# Nanobody replacements at the Met1–Gly9 strand and flanking helices of CPVL

The target is a putative serine carboxypeptidase, CPVL, from Multicrustacea; the sequence shown may be one domain of it. The binder is a nanobody, a single antibody domain that binds through three loops, CDR1, CDR2 and CDR3. Both chains are numbered sequentially from their first residue, not by an antibody scheme.

Target sequence: MNLKGMAIGDGLCDPISMTDYGDFLYQLGLLDQQGRTYFKEQGQLVIKYIQNKEWAKAFKVFDTLLNGDTIGSKSYFYNVTGLSNYYNFLLQEEPKDLNYWEKYINDPKRRKEIHVGNLTFHDGKKVEAYLIEDVMKSVKPWIEEILKANNYKVLIYNGQLDIIIASPLTDNFINGLDFQYSDLLKNATRHIWRVDGEVAGYVREVPNFAQVLIRDAGHMVPYDQPKWAYKMITRFTLGKRII

Starting binder sequence: QVQLQESGGGLVQAGGSLRLSCAASGSIYRLNIMGWYRQAPGKEREFVAGINSLGITEYADSVKGRFTISRDNAKNTVYLQMNSLKPEDTAVYYCAVRDIIYFPGLGIFIFTSDYWGQGTQVTVSS

This is the structural model for those sequences.
């Protein structure tokens, strides 16, 4: 199978540059100043652990702060907001039909191995479940290698409403990318992207890289905005600009 | 693995119409793009129209408003209705299929190289 391009949605690509939830959540009104300060302090602790290559400790701080997946108790975020859904800040709880949608979109033919650099893709859920330590490791060098080789196009997209991989965090990561179009990307116009007259999101593009924010979508962008997500992917796979 | 069978090409007068068909057989992914490309003598192959498995379409600017792409998912068949044909539409028209693979747990879309048909000649006389 010959890879021609890849789009990464709401991905924790570079955890060390993607830790400042405090300002984001404060501006949304989900945190007061005390919560904002606590998030910033914990974010610095995550950075410290990552710099020391203590990835399991970094993950523990991150998980205690936001997810609560492995600590056996409620996260700080849940305790101060009452929200158990960190995929969409407009929803209190996860949608009940999300698991059905995930099973529907799974294609039985995807059992073939697909290799992109050092990564192998099978059933993504199984792989994700076993890589907790690797979750806090950066894939930034790998993305930069792909972009510098200039053999493939890369698209990074975000749902506007995502908490766990908030769009400002992705923006901070993207602005730190080092490749031949880095300066062009930093100076690129942010275009309003329209689909059938409706504002679908916002786009920055350079020859081998695009950044897309999709309006009114959480972490699971193809679930929340299937029309706009599949329009984006169709244009990208055809080699067309998103705009 | 995937075979594409094109039909419907031929000779037509300027201003006329043709309808191309392409049937895909073999294993294609649930999410895919079927489409048409064309290559005139001495030119590079260019995109004409595409339609994904959800019915979302894209057109080259040169054919927008004149060509209509459609598909029958039950038959894995794509159609190109070409109206108001011009001499510059003369080319070999190729059908293509590209798989789109989505990994929900990772949030990743990937896409692969096209599978190609053998092509069908369209000639528009002035």
């Amino acid at each position: 199978m010959n890879l021609k391009g890849m789009a990464i949605g709401d991905g924790l690509c570079d955890p060390i540059s993607m830790t400042d939830y405090g300002d984001f959540l404060y501006q949304l009104g989900l945190l007061d100043q005390q919560g904002r300060t606590y998030f910033k302090e914990q974010g610095q602790l995550v950075i410290k652990y990552i710099q020391n290559k203590e990835w399991a400790k970094a993950f523990k701080v991150f998980d205690t702060l936001l997810n609560g997946d492995t600590i056996g108790s409620k996260s700080y975020f849940y305790n101060v907001t009452g929200l158990s859904n960190y995929y969409n800040f407009l929803l209190q709880e996860e949608p009940k039909d999300l698991n059905y949608w995930e099973k529907y979109i799974n294609d039985p033919k995807r059992r073939k191995e697909i290799h992109v650099g050092n990564l192998t893709f099978h059933d993504g859920k199984k792989v994700e479940a076993y890589l907790i330590e690797d979750v806090m490791k950066s894939v930034k060098p790998w993305i930069e290698e792909i972009l510098k080789a200039n053999n493939y196009k890369v698209l990074i997209y975000n749902g506007q409403l995502d908490i766990i991989i908030a769009s400002p965090l992705t923006d901070n990561f993207i602005n730190g990318l080092d490749f031949q179009y880095s300066d062009l990307l930093k100076n690129a116009t942010r275009h309003i992207w329209r689909v059938d007259g409706e504002v679908a999101g916002y786009v920055r593009e350079v020859p081998n890289f695009a950044q897309v924010l999709i309006r009114d979508a959480g972490h699971m962008v193809p679930y929340d905005q299937p029309k706009w997500a599949y329009k984006m992917i169709t244009r990208f796979t055809l080699g067309k600009r998103i705009i | 693995q995937v075979q594409l069978q094109e039909s419907g090409g031929g000779l037509v007068q300027a201003g006329g119409s043709l309808r191309l068909s392409c049937a895909a057989s073999g294993s294609i992914y649930r999410l895919n793009i079927m489409g048409w490309y064309r290559q005139a003598p001495g030119k590079e192959r260019e995109f004409v129209a595409g339609i994904n498995s959800l019915g979302i379409t894209e057109y080259a600017d040169s054919v927008k408003g004149r060509f209509t792409i459609s598909r029958d998912n039950a038959k894995n068949t794509v159609y190109l209705q070409m109206n108001s044909l011009k001499p510059e539409d003369t080319a070999v028209y190729y059908c293509a299929v590209r798989d789109i693979i989505y990994f929900p747990g990772l949030g990743i879309f990937i896409f692969t190289s096209d599978y190609w048909g053998q092509g069908t000649q369209v000639t528009v006389s002035s």

No laboratory measurement stands behind this account: the structures and the effects on binding are all computed.

## The site

The modelled site centres on the start of the target chain. Target residues Lys4 to Gly9 form a strand, and binder CDR3 runs beside it, joined backbone to backbone: binder Gly107 with target Gly9, Phe109 with Ala7, Phe111 with Lys4 and Gly5, and Ser113 with Asn2. Helices flank the strand. One carries target Trp101, Ile105, Arg110 and Ile114; another, towards the end of the chain, carries Tyr230, Lys231, Ile233, Thr234, Arg235, Thr237 and Leu238. CDR1 touches both helical regions, while CDR2 lies mainly over the second. The surface is therefore largely nonpolar, with a basic patch at target Lys231, Arg235 and Lys240.

Each round alters the running best, which at first is the starting design.

## CDR3 and the neighbouring loops

Round 1 makes one replacement in CDR3, Y102K. Once the Y102K variant is considered, binding to the target is expected to decrease greatly relative to the running best, so the replacement is dropped. Tyr102 packs against target Trp101, Ile105 and Pro222. With Lys102 the model finds no dependable placement of the binder, so no new contacts can be read. A likely reason is that a charged chain suits this nonpolar pocket poorly.

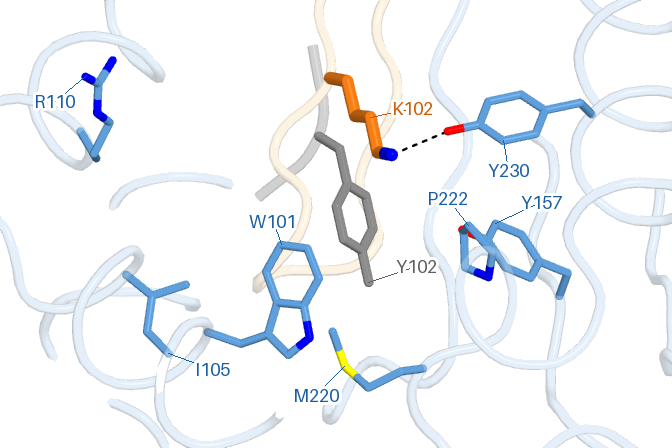
Close-up of Y102K, with the old side chain in gray, the new one in orange and target residues including Trp101, Ile105 and Pro222 in blue. In every panel, a dashed line is a polar contact in that particular model; a bond that most other predictions lack is treated as absent in the text.

Round 2 combines L54F in CDR2 with R98I and I110L in CDR3. Bearing L54F + R98I + I110L, the binder is predicted to bind the target more strongly, and all three are carried forward. Leu54 packs on target Tyr230; Phe54 reaches Ile105 as well. Arg98 packs on target Thr237 and its side chain hydrogen-bonds to that residue's backbone; Ile98 keeps only the packing. Leu110 still meets target Leu3 and Met6 but no longer Ile114. The larger aromatic surface at position 54 may contribute, but the round does not separate the three effects.

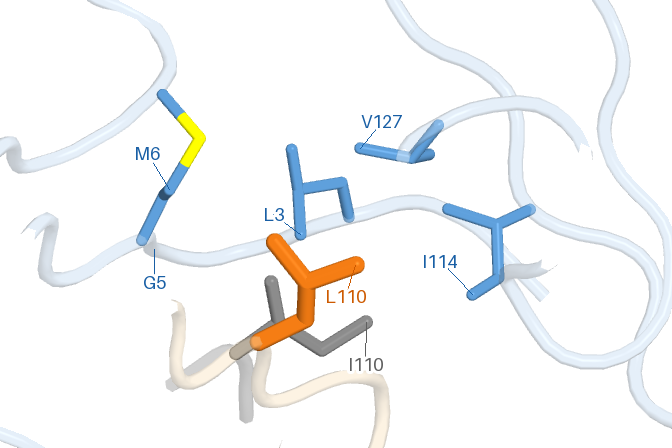
Close-up of I110L, showing target residues Leu3, Gly5, Met6, Ile114 and Val127.

Round 3 tests R30S, in CDR1, on its own. Binding after R30S is predicted to be stronger, and Ser30 joins the running best. Arg30 has apparently good contacts: a salt bridge with target Asp107, and packing on Tyr104 with a side-chain hydrogen bond to its backbone. It also sits close to target Lys109, which carries the same charge. Ser30 only grazes Tyr104 and Asp107. Relief from the repulsion by Lys109 may outweigh what is lost, though the contacts alone would not have suggested a gain.

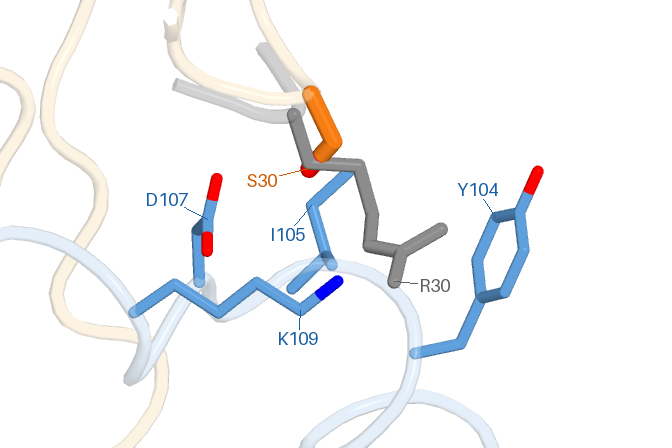
Close-up of R30S, showing target residues Tyr104, Ile105, Asp107 and Lys109.

## CDR1, the CDR2 edge and the middle of CDR3

Round 4 pairs I33T in CDR1 with L106E in CDR3. Relative to the running best, I33T + L106E is predicted to make the binder a poorer binder of the target, and neither is kept. Ile33 packs on target Thr234, Thr237 and Leu238; Thr33 keeps Leu238 and gains a hydrogen bond to Thr237, but loses Thr234. Leu106 packs on target Val127 and Glu128, whereas Glu106 packs on Lys126. Both replacements give up nonpolar surface, which may explain the loss without showing which matters more.

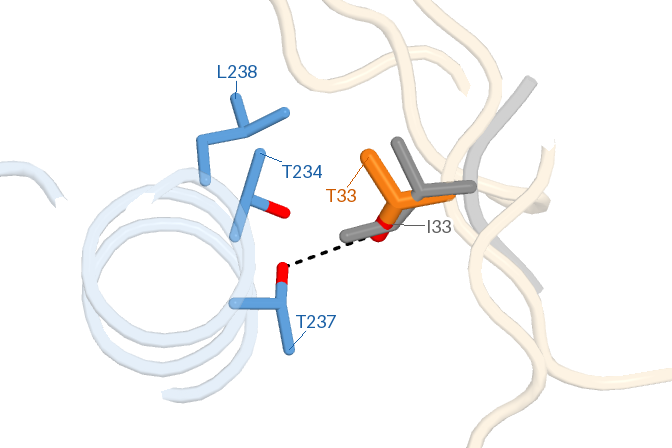
Close-up of I33T, showing target residues Thr234, Thr237 and Leu238.

Round 5 trims two side chains slightly, with I28V in CDR1 and T112S in CDR3. Once I28V + T112S is introduced, the binder is predicted to become a weaker binder, and the running best stands. Position 28 has no steady target contact before or after. Thr112 lightly touches target Met1, Asn2 and Lys4, while Ser112 lightly touches Leu3. Elsewhere, binder Ile56 loses its packing on target Lys227. These small shifts do not clearly account for the result.

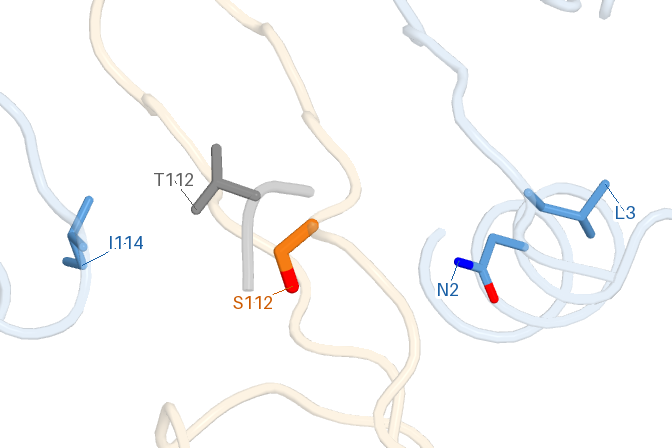
Close-up of T112S, showing target residues Asn2, Leu3 and Ile114.

Round 6 joins Y29P in CDR1, E58D in CDR2 and I100F in CDR3. Once the Y29P + E58D + I100F variant is considered, binding is expected to decrease greatly relative to the running best, and all three are discarded. Tyr29 packs on target Arg110 and Lys112; Pro29 makes only slight contact with Arg110 and Glu113. Glu58 forms salt bridges with target Lys231 and Arg235 and also packs on both and on Leu238. Asp58 keeps the salt bridges and adds one with Lys240, but packs only on Lys240. Ile100 packs on target Ile233 and Thr237; Phe100 loses both, and its backbone instead hydrogen-bonds to Arg110. Lost packing at all three positions is a plausible cause, but the blame cannot be divided.

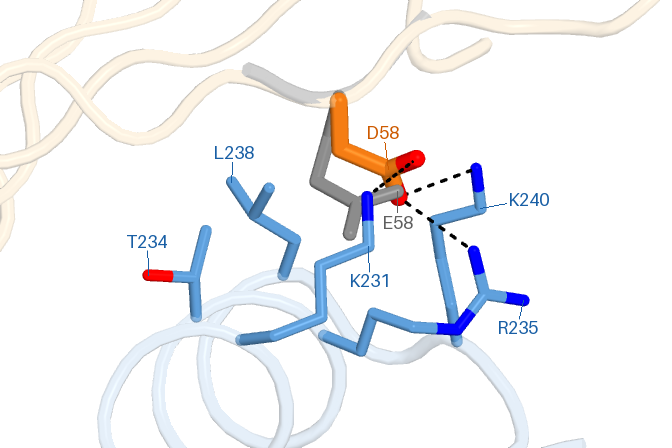
Close-up of E58D, showing target residues Lys231, Thr234, Arg235, Leu238 and Lys240.

Round 7 makes the single replacement Y59F at the end of CDR2. Bearing Y59F, the binder is predicted to bind the target with practically unchanged strength, and Tyr59 is retained. Either side chain makes only slight contact with target Lys240. The two differ by one hydroxyl group, which appears to do little for binding here.

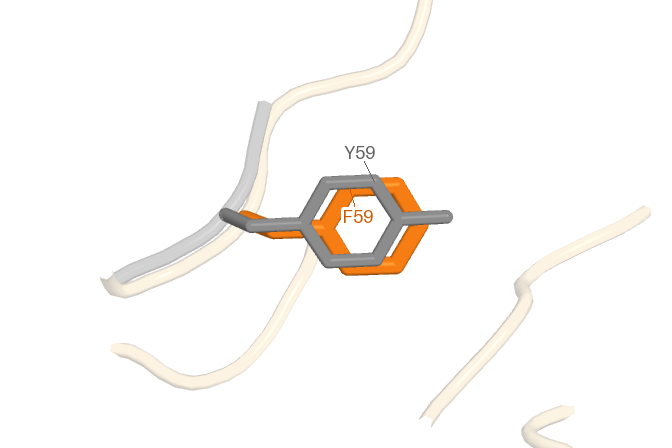
Close-up of Y59F, where no target residue is close enough to be drawn.

## CDR2 over the second helix

Round 8 brings in N52S in CDR2 and D114S in CDR3. Binding after N52S + D114S is predicted to be stronger, and both serines are carried forward. Asn52 hydrogen-bonds to target Thr234; Ser52 keeps that bond and packs on the same residue. Asp114 gives up a salt bridge with target Lys4, and Ser114 has no steady contact. Around them, binder Ile56 gains Thr234 but loses Lys227, Ser113 gains packing on Lys4, Tyr29 loses Arg110 and Leu31 loses Tyr230. The closer fit of the smaller Ser52 may help, but the pair leaves its share unknown.

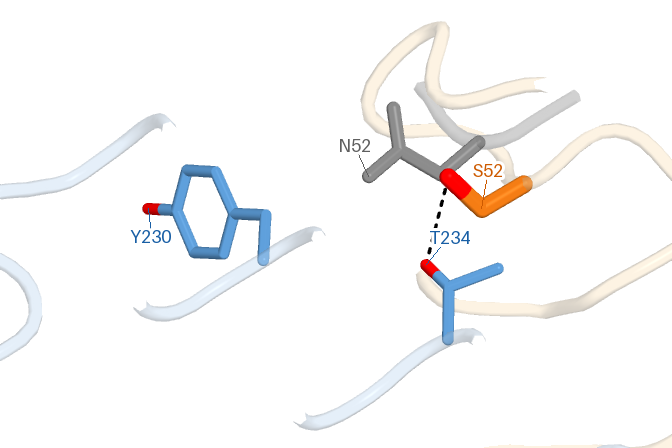
Close-up of N52S, showing target residues Tyr230 and Thr234.

Round 9 returns to two earlier positions with I33L in CDR1 and L106F in CDR3. Relative to the running best, I33L + L106F is predicted to make the binder a roughly equivalent binder of the target, so the running best is unchanged. Leu33 packs on the same target residues as Ile33: Thr234, Thr237 and Leu238. Leu106 grazes target Gly9, while Phe106 packs on Leu131. Nonpolar character is preserved at both positions, consistent with the level result.

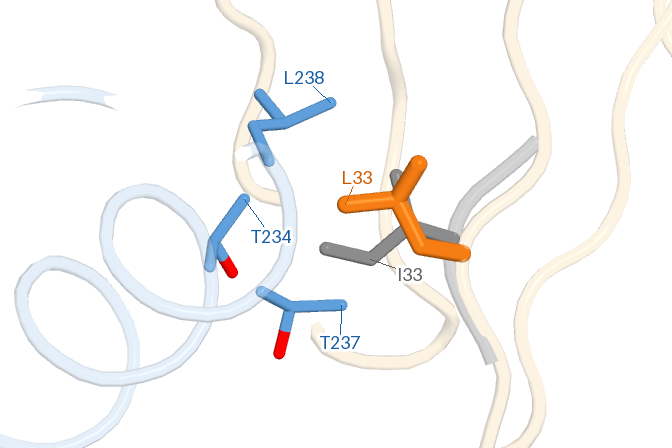
Close-up of I33L, showing target residues Thr234, Thr237 and Leu238.

Round 10 applies T57A in CDR2 with P104Y and T112R in CDR3. Once T57A + P104Y + T112R is introduced, the binder is predicted to become a weaker binder, and none is adopted. Residue 57 touches target Lys231 lightly in both forms, and residue 112 packs on Met1 in both. Pro104 packs only on target Ile105, whereas Tyr104 packs on Trp101, Glu102, Ile105, Asn106 and Phe121 and hydrogen-bonds to Glu102. The listed contacts thus grow while predicted binding falls, and they do not explain why.

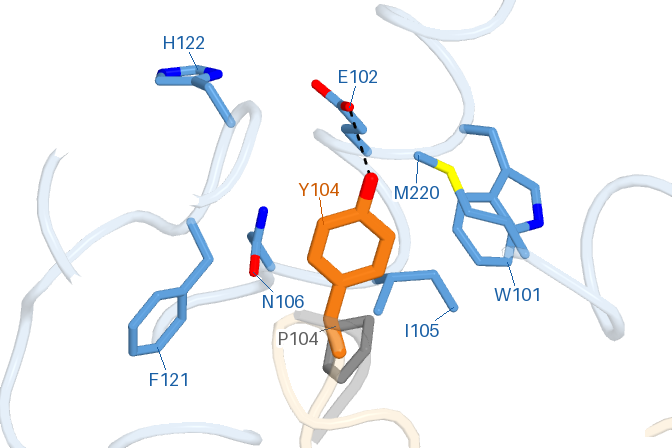
Close-up of P104Y, showing target residues including Trp101, Glu102, Ile105, Asn106 and Phe121.

Round 11 sets I56H in CDR2 beside P104Q in CDR3. Once the I56H + P104Q variant is considered, binding is expected to decrease relative to the running best, and the original pair remains. Ile56 packs on target Tyr230, Lys231 and Thr234; His56 loses Tyr230. Gln104 still packs on Ile105. Binder Ser52 loses both its hydrogen bond to Thr234 and its packing there, while small gains appear at binder Ser30, Tyr102 and Phe103. Exchanging nonpolar Ile56 for a polar ring may disturb this area, though P104Q could also contribute.

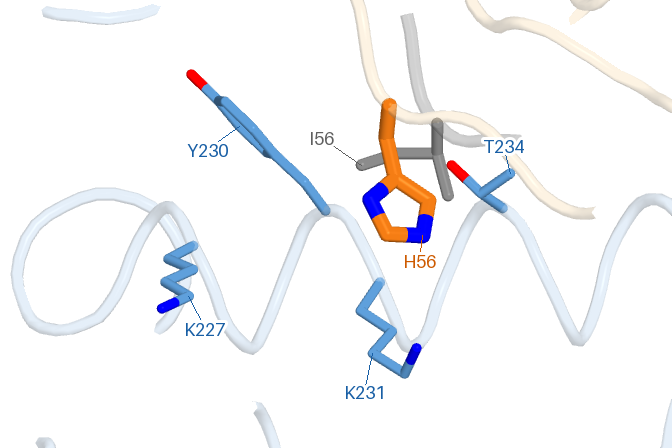
Close-up of I56H, showing target residues Lys227, Tyr230, Lys231 and Thr234.

## CDR3 along the target strand

Round 12 changes two CDR3 aromatics, F103Y and F109V. Bearing F103Y + F109V, the binder is predicted to bind the target less strongly, and both phenylalanines stay. Phe103 packs on target Ile114, Tyr103 on Phe121. Position 109 keeps its backbone pairing with target Ala7, but Phe109 packs on Tyr157, Pro222 and Ile233, and Val109 on Ile233 alone. Binder Gly107 also loses its backbone hydrogen bond to Tyr157, and Ser52 its contacts with Thr234. The smaller side chain at 109 probably leaves space unfilled, though F103Y may share the cost.

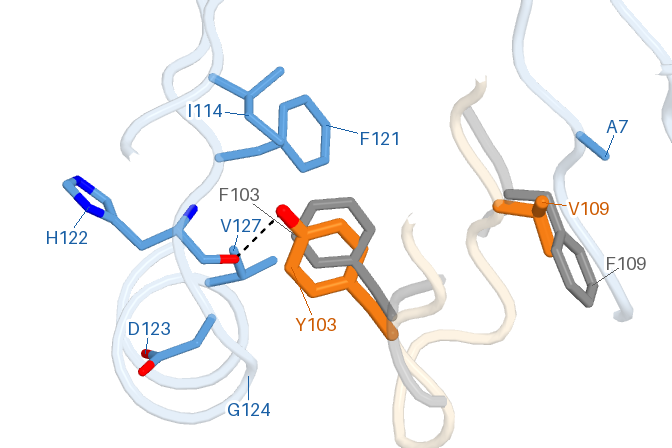
Close-up of F109V and F103Y, showing target residues including Ala7, Ile114, Phe121 and Val127.

Round 13 combines Y29I in CDR1 with F111Y in CDR3. Binding after Y29I + F111Y is predicted to be about the same, and neither is taken up. Tyr29 packs on target Met1 and Glu113 and its side chain hydrogen-bonds to the backbone of Glu113; Ile29 has no steady contact. Tyr111 keeps every contact of Phe111: the backbone pairing with Lys4 and Gly5, and packing on those two, Phe236 and Thr237. The contacts of Tyr29 may be worth little, unless a gain from F111Y hides their loss.

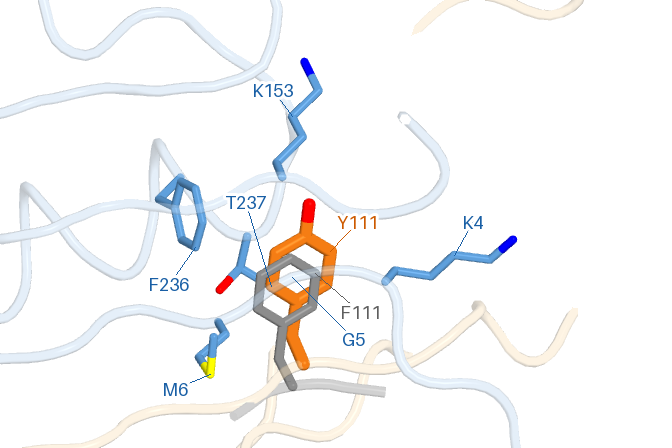
Close-up of F111Y, showing target residues including Lys4, Gly5, Phe236 and Thr237.

Round 14 puts I28N and L31Q in CDR1 together with F109I in CDR3. Relative to the running best, I28N + L31Q + F109I is predicted to make the binder a far poorer binder of the target, and all three are rejected. Positions 28 and 31 have no steady target contact in either form. Ile109 retains the pairing with target Ala7 and the packing on Ile233 but loses Tyr157 and Pro222, and Gly107 again loses its bond to Tyr157. The missing aromatic ring is a likely contributor, but the CDR1 changes cannot be cleared.

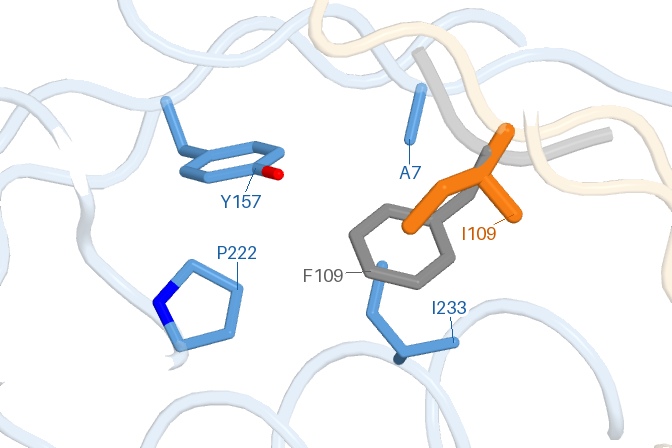
Close-up of F109I, showing target residues Ala7, Tyr157, Pro222 and Ile233.

Round 15 tests I98K, in CDR3, alone. Once I98K is introduced, the binder is predicted to become neither a clearly tighter nor a clearly weaker binder, and Ile98 is kept. Both side chains pack on target Thr237, and Lys98 adds a hydrogen bond to its backbone. Binder Ser30 also gains a hydrogen bond to target Glu113. The cost of placing a charge here may cancel these gains.

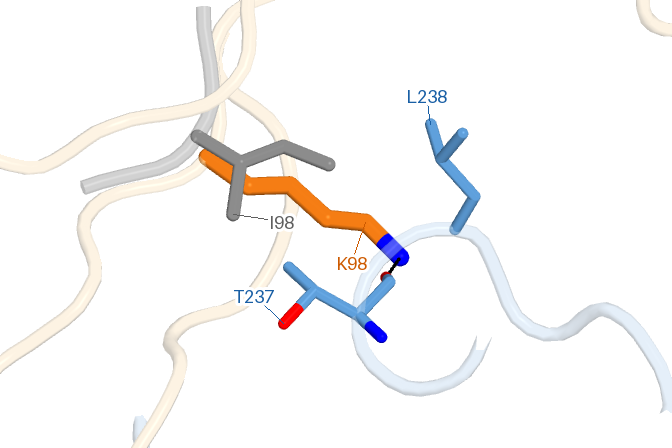
Close-up of I98K, showing target residues Thr237 and Leu238.

## The final design

The overall best is the running best after round 8, carrying R30S, N52S, L54F, R98I, I110L and D114S. It is predicted to bind far better than the starting design, through an interface the model places with confidence.

Final binder sequence: QVQLQESGGGLVQAGGSLRLSCAASGSIYSLNIMGWYRQAPGKEREFVAGISSFGITEYADSVKGRFTISRDNAKNTVYLQMNSLKPEDTAVYYCAVIDIIYFPGLGIFLFTSSYWGQGTQVTVSS

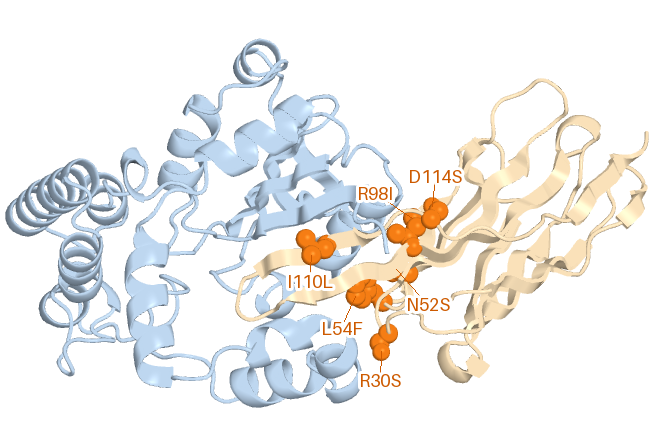
The whole final complex, with the target in pale blue, the binder in pale orange and the side chains that differ from the start as orange spheres.

## What this target wants from a binder

The predictions favor a CDR3 that pairs with the target's first strand through its backbone while filling the nonpolar surface beside it. Position 102 wants Tyr and not Lys, a lesson drawn from a single replacement. Position 109 appears to want the full ring of Phe: Val and Ile both keep the pairing but lose target Tyr157 and Pro222, although each was tried with other changes. Position 111 suits Phe, and Tyr seems tolerated.

Over the second helix, position 33 favors a nonpolar side chain such as Ile or Leu, and position 56 probably does too. Glu58 suits the basic patch, and shortening it to Asp is a risk. Phe54 and Ser52 belong to successful combinations, so their separate worth is unproven. Position 98 accepts Ile or Lys about equally.

In CDR1, Ser30 is favored over Arg30, whose salt bridge lies beside a like charge. Pro104 and Thr112 are best left alone for now, since each of their replacements came in a weaker combination. The broader caution is to avoid charge in nonpolar pockets, smaller side chains where a ring fills space, and judging a replacement by its number of contacts.